# Nanobody replacements against an MmcQ/YjbR family protein

The nanobody covers a patch of helix, strand and loop on an MmcQ/YjbR family DNA-binding protein from Bacteroidota, where hydrophobic side chains lie among acidic and polar ones. All structures and outcomes here are computed predictions, with no binding measured.

Target: MEVDEIFDYALSLPHTEGTTPFGPDVIVFKTYQKVFLLLTLQSEPIRMNYKANPDDIMMQREEYPDFIFPGYHMNKKHWNTLHINRSIPTKLVKQWIQNSYLLVQPKKAKKQGK

Starting nanobody: QVQLVESGGGLVQPGGRLRLSCAASGFVSSISSMQWYRQSPGTERELVAAIIFRFNLTDYGDSVKGRFTISRDNAKTTVYLEMNSLKPEDTATYYCSAKTKRGTYWGRGTQVTVSS

Predicted starting complex, target first:
């Protein structure tokens, strides 16, 4: 999945904004003031930090050990770092972005987002 | 190599307006983002505004949000800072910077002084 597709998909999610609180090298995506995604633009490869359930965190690292690592500068129990690549299907990367977004949603917003 | 030249600084009264320009030359196609920083004597350099070219994403320091606007021209070689409702605390040397994969380039700065 290309980085421009990730940017566009993340911003398409309701109540989402992109900000640069750490300067222009990192885009931080928030929903209802809660961070759910970070894009590190000056790294090679470009990196995406995303939140996942603790049970899924380890499975994802084990399934994609060349691309998914413990969350860099994040709580490693709740965050993974994905190195942007073309090997992982776009549909799966979108699911990880959406799941990260849902994990930080207010409970009422989750019920209404069906 | 990228070279940056700031212009448009000067002396202005409180509540006034200024427009800063930053002209980029050299390997301008390598620039991924441009920023405005400011610094007063005895302080750290402070981020004022940023624009990420790829996404046309802008962001601002809290102290200038709503008063300052960063933009760029259609040729993507000049970046502007529109400064409205200027205050004495906006007095600083304003620096343009440009980020590339090879590093960050800085202009020499332009002075903005807000005083009655």
């Amino acid at each position: 999945m290309e980085v421009d597709e990730i940017f566009d998909y993340a911003l398409s999610l309701p109540h989402t904004e992109g900000t640069t609180p750490f300067g222009p090298d990192v885009i931080v995506f928030k929903t209802y003031q809660k961070v759910f995604l970070l894009l590190t633009l000056q790294s090679e490869p470009i990196r995406m930090n995303y939140k996942a359930n603790p049970d899924d965190i380890m499975m994802q690292r084990e399934e994609y050990p060349d691309f998914i690592f413990p969350g860099y500068h994040m709580n490693k129990k709740h965050w993974n770092t994905l190195h942007i690549n073309r090997s992982i299907p776009t549909k799966l990367v979108k699911q990880w972005i959406q799941n990260s977004y849902l994990l930080v949603q207010p409970k009422k917003a989750k019920k209404q987002g069906k | 190599q990228v070279q940056l030249v700031e212009s448009g600084g000067g002396l202005v009264q409180p509540g006034g307006r200024l427009r800063l320009s930053c002209a980029a030359s050299g390997f301008v196609s390598s620039i991924s983002s441009m920023q405005w920083y400011r610094q007063s004597p005895g302080t750290e350099r402070e981020l004022v505004a940023a624009i990420i070219f790829r996404f046309n994403l802008t962001d601002y320091g809290d102290s200038v949000k709503g008063r300052f606007t960063i933009s760029r021209d259609n040729a993507k070689t000049t970046v502007y800072l529109e400064m409205n409702s200027l205050k004495p605390e906006d007095t600083a040397t304003y620096y343009c910077s440009a980020k590339t994969k090879r590093g960050t380039y800085w202009g020499r700065g332009t002075q903005v002084t807000v005083s009655s």

Numbering is sequential along each chain and follows no antibody scheme. Every replacement is in the nanobody, and each mutant is compared with the template, the best design so far.

## A50→L

With A50→L in CDR2, predicted binding is much stronger. Alanine has no stable target contact, whereas leucine reaches the target's T20, G23 and P24, probably filling a gap beside this loop. The mutant becomes the template.

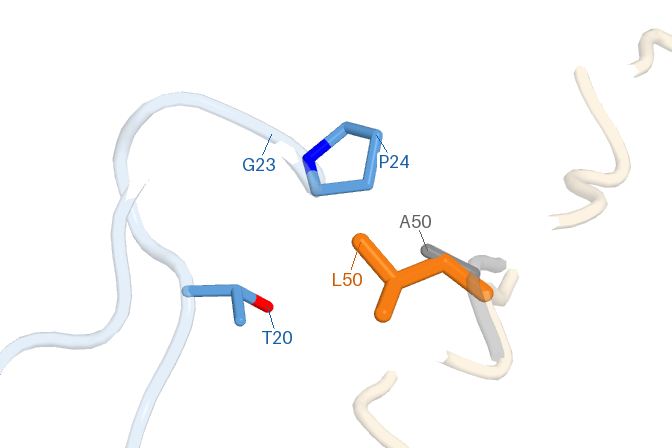
A50→L beside target T20, G23 and P24, with the old side chain gray, the new one orange and target residues blue. Only one of the repeated predictions is pictured each time, with dashes for its possible hydrogen bonds; the description keeps to bonds found in a majority of the models.

## L50→Y

L50→Y is predicted to weaken binding greatly. Leucine rests against target T20, G23 and P24, but tyrosine yields no reliable model of the complex. Its ring may be too large for the space. L50 stays.

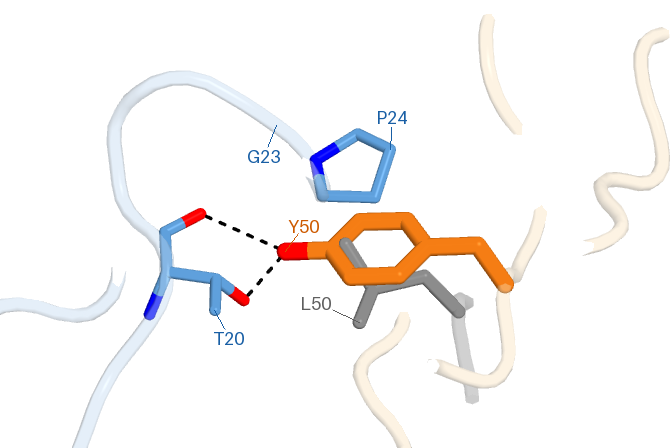
L50→Y with target T20, G23 and P24.

## Q35→M and K99→R

Pairing Q35→M in CDR1 with K99→R in CDR3 raises predicted affinity. Methionine, like glutamine, touches target P24, offering the proline a less polar partner. Arginine keeps lysine's salt bridge to target D25 but loses its packing against P24 and D25. The gain cannot be assigned to either replacement alone, and both enter the template.

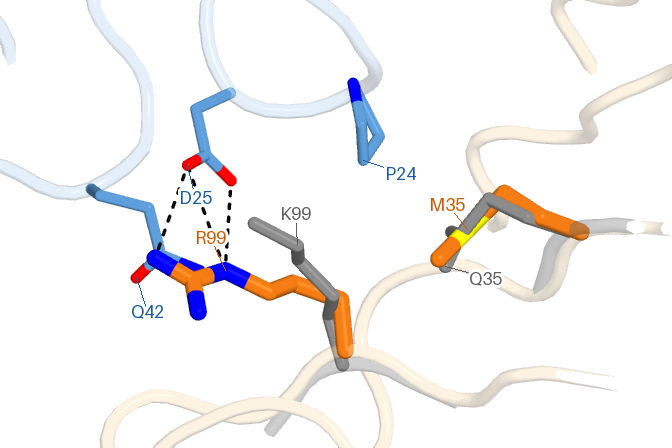
Q35→M and K99→R near target P24, D25 and Q42.

## R54→M

The R54→M mutant, changed in CDR2, is expected to be a weaker binder. It trades a salt bridge with target D4 for contact with neighbouring V3, apparently a poor substitute for the charge pair. The template keeps R54.

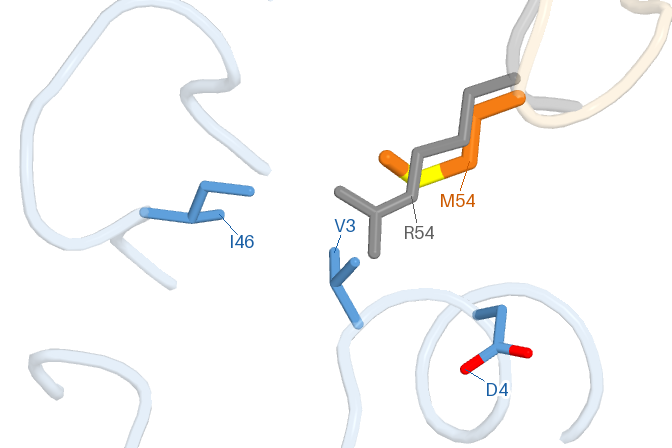
R54→M with target V3, D4 and I46.

## F55→L

Predicted affinity falls sharply with F55→L in CDR2. Phenylalanine nestles against the target's hydrophobic F7, I27 and L41, while leucine touches only D4 and F7. The smaller side chain seems unable to span the cluster, and F55 remains.

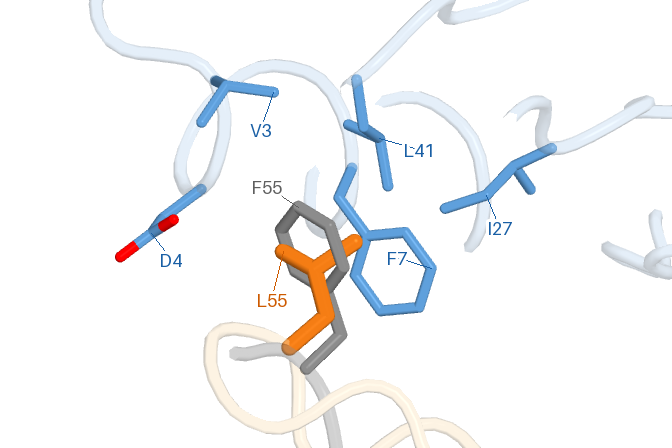
F55→L among target V3, D4, F7, I27 and L41.

## F55→E and K101→R

Together, F55→E and the CDR3 replacement K101→R make predicted binding much weaker. In the template, F55 meets target F7, I27 and L41, and K101 only grazes Q42. The mutant cannot be placed with confidence. A carboxylate among hydrophobic residues and near acidic D4 is a plausible cause, though the replacements are not separated. Neither is kept.

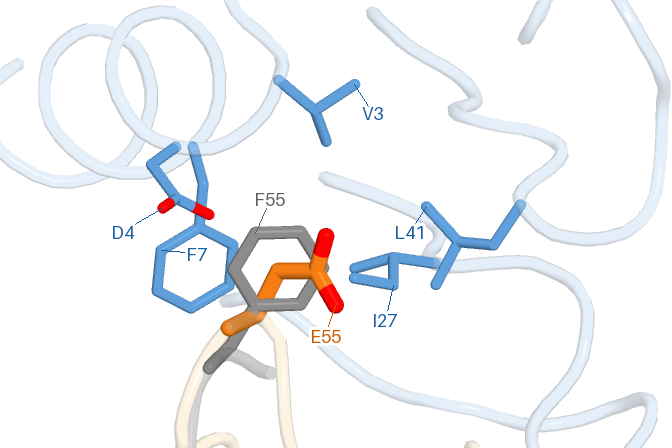
F55→E with target V3, D4, F7, I27 and L41.

## R54→G

R54→G brings a large drop in predicted affinity. The salt bridge to target D4 disappears, glycine makes no lasting contact, and nanobody I52 loses touch with target L41. Added backbone flexibility may also unsettle CDR2. The template is unchanged.

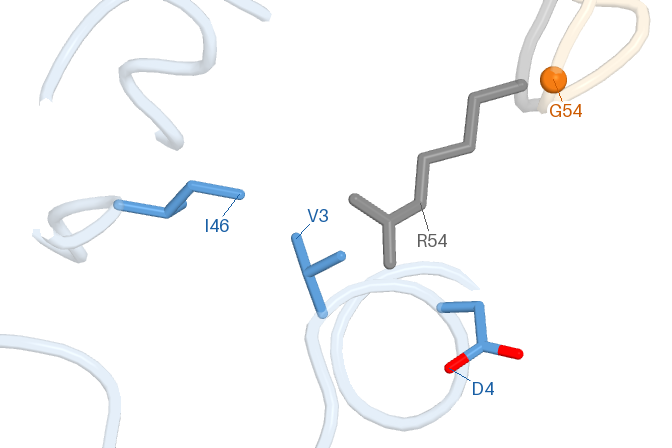
R54→G near target V3, D4 and I46.

## D59→F

With D59→F in CDR2, the nanobody is expected to be a far weaker binder. Aspartate hydrogen-bonds to the backbone and side chain of target T20. Phenylalanine instead lies against F7, G18, T19, T20 and I27, and nanobody F55 gains contact with V3.

However, nanobody S33 and I52 lose target P24, and L50 loses G23. The ring seems to sacrifice polar bonds and shift the fit around the target loop. D59 is retained.

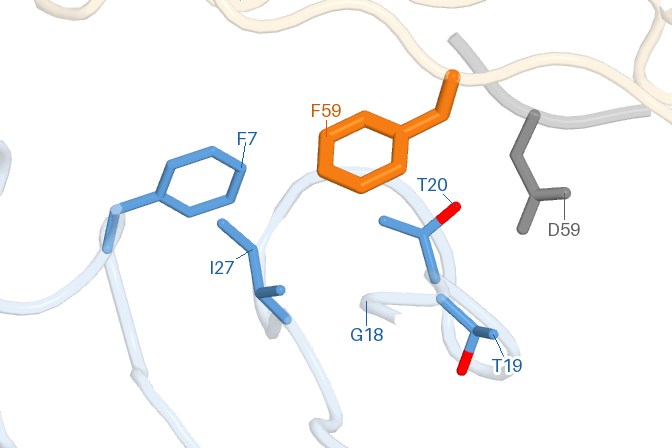
D59→F with target F7, G18, T19, T20 and I27.

## F55→Y

Predicted binding is weaker with F55→Y. Tyrosine preserves the contacts with target F7, I27 and L41, and also touches and hydrogen-bonds to D4, but nanobody I52 loses L41. Accommodating the hydroxyl may disturb neighbouring packing. Phenylalanine stays.

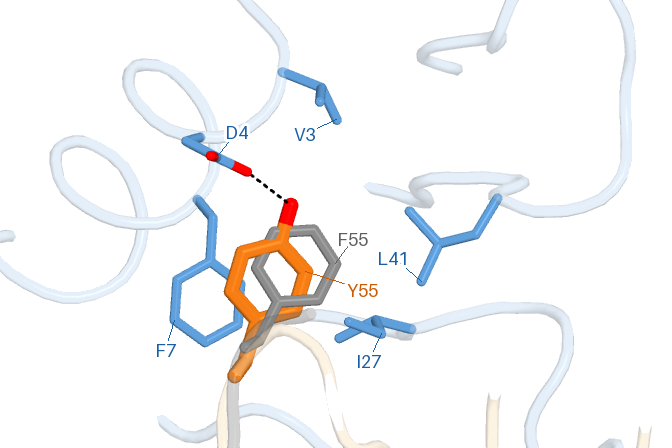
F55→Y beside target V3, D4, F7, I27 and L41.

## L57→F

L57→F in CDR2 is predicted to strengthen binding. Leucine touches target I27, whereas phenylalanine settles against F7, G18 and T20. Its broad ring probably covers the surface between helix and strand better. This mutant is the new template.

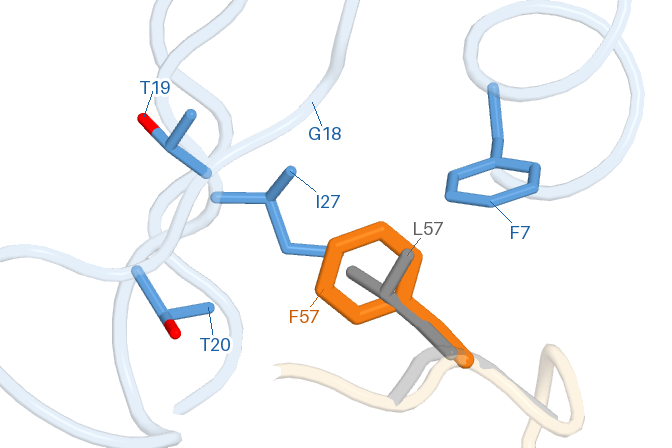
L57→F with target F7, G18, T19, T20 and I27.

## F57→Y

Predicted affinity falls with F57→Y. The ring still meets target F7 and T20, but packing against G18 gives way to a hydrogen bond with its backbone. That bond may not repay the cost of removing water from the hydroxyl. F57 is kept.

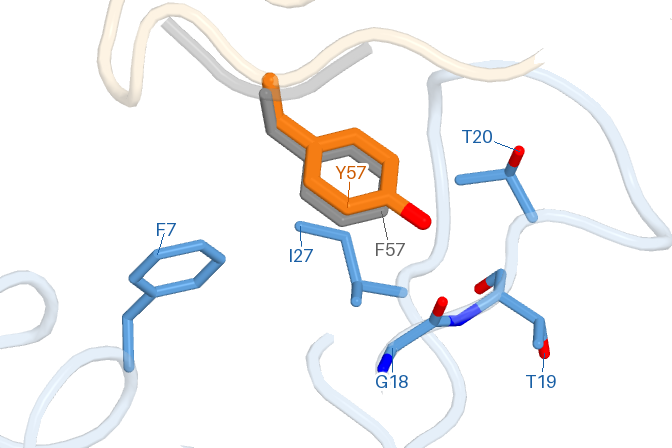
F57→Y near target F7, G18, T19, T20 and I27.

## D59→N and R99→L

The mutant carrying D59→N and R99→L is expected to be a weaker binder. Asparagine still hydrogen-bonds to target T20 but loses the bond to its backbone. Leucine exchanges the D25 salt bridge for contact with target P24 and Q42, and nanobody R54 loses contact with V3. Either lost polar interaction could contribute, and neither replacement goes forward.

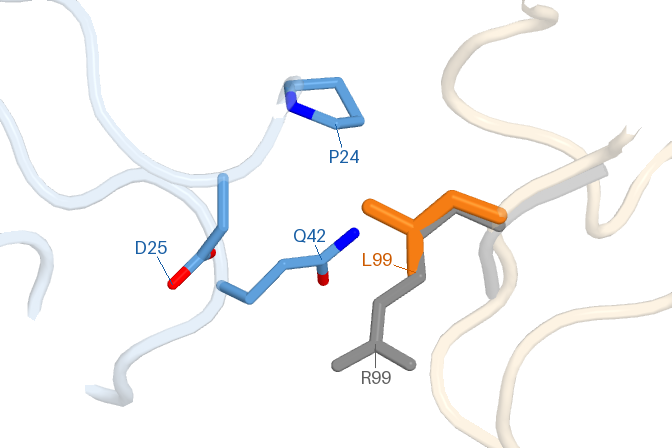
R99→L with target P24, D25 and Q42.

## T100→K

T100→K in CDR3 leaves predicted binding about the same. A backbone hydrogen bond to target Q42 dwindles to a glancing contact, suggesting that this bond contributes little. The template retains T100.

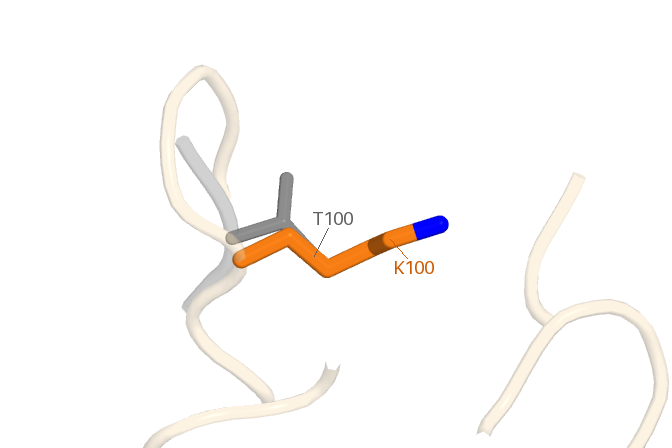
T100→K, with no target residue near enough to draw.

## D59→F alongside F57

On the template containing F57, D59→F makes predicted binding much weaker. Packing against target T19 and T20 replaces the hydrogen bonds to T20, and nanobody L50 loses its T20 contact. As before, the ring appears unable to make up for aspartate's polar bonds. D59 stays.

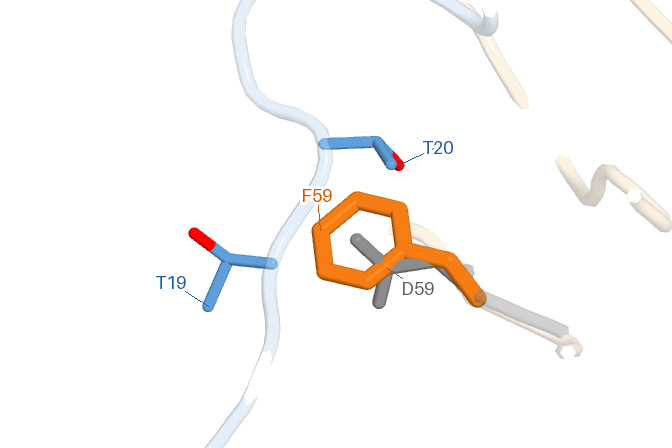
D59→F beside target T19 and T20.

## F55→H

F55→H lowers predicted affinity steeply. Phenylalanine contacts target D4, F7, I27 and L41, whereas histidine leaves the binding geometry uncertain. Its smaller, more polar ring probably suits this largely hydrophobic site poorly. The template keeps F55.

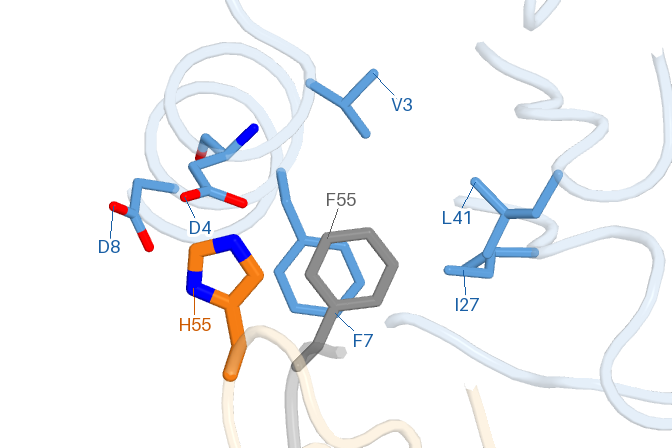
F55→H with target V3, D4, F7, D8, I27 and L41.

## T100→L

Predicted affinity is essentially unchanged by T100→L. The backbone hydrogen bond to target Q42 persists, and nanobody F55 gains contact with V3 without evident benefit. The side chain at 100 seems to matter little, and threonine remains.

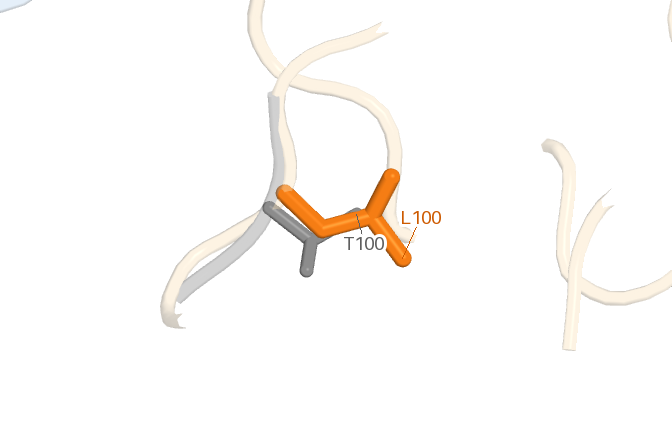
T100→L, with no target residue within drawing range.

## The resulting design

The best design overall carries Q35→M, A50→L, L57→F and K99→R. Its interface is modelled with confidence, and its predicted binding is much stronger than that of the starting nanobody.

Final nanobody: QVQLVESGGGLVQPGGRLRLSCAASGFVSSISSMMWYRQSPGTERELVALIIFRFNFTDYGDSVKGRFTISRDNAKTTVYLEMNSLKPEDTATYYCSARTKRGTYWGRGTQVTVSS

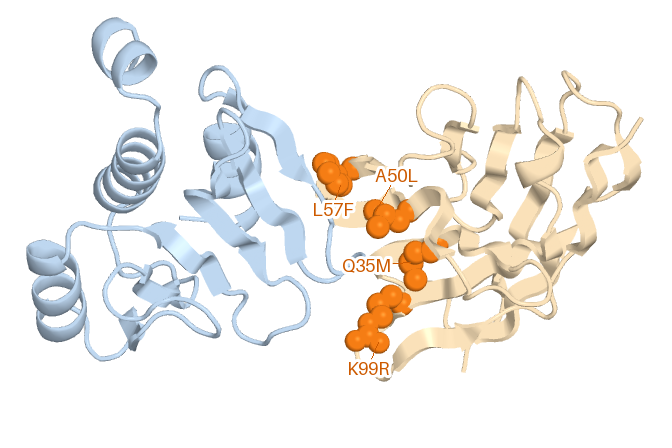
The whole final complex, with the target pale blue, the nanobody pale orange and side chains that differ from the start as orange spheres.

## What this target wants

The predictions favor a hydrophobic centre built mainly from CDR2. Nanobody F55 and I52 cover target I27 and L41, and F55 and F57 both meet target F7. Phenylalanine is preferred at both 55 and 57. Position 50 favors leucine over alanine or tyrosine against the target's T20, G23 and P24, with nanobody S33, M35 and I52 also contacting that proline.

Around this centre, the models favor matched polar partners: nanobody R54 for target D4, D59 for T20 and probably a positive side chain at 99 for D25, although 99 is never varied alone. Nanobody K101 also pairs with target E44 in the final model, while position 100 tolerates threonine, lysine or leucine.

The predictions argue against smaller or more polar residues at 55, tyrosine at 50 or 57, loss of the charge at 54 and a bulky ring at 59. Extra contacts offer no predicted gain here when they cost an established polar anchor or the packing of a neighbour.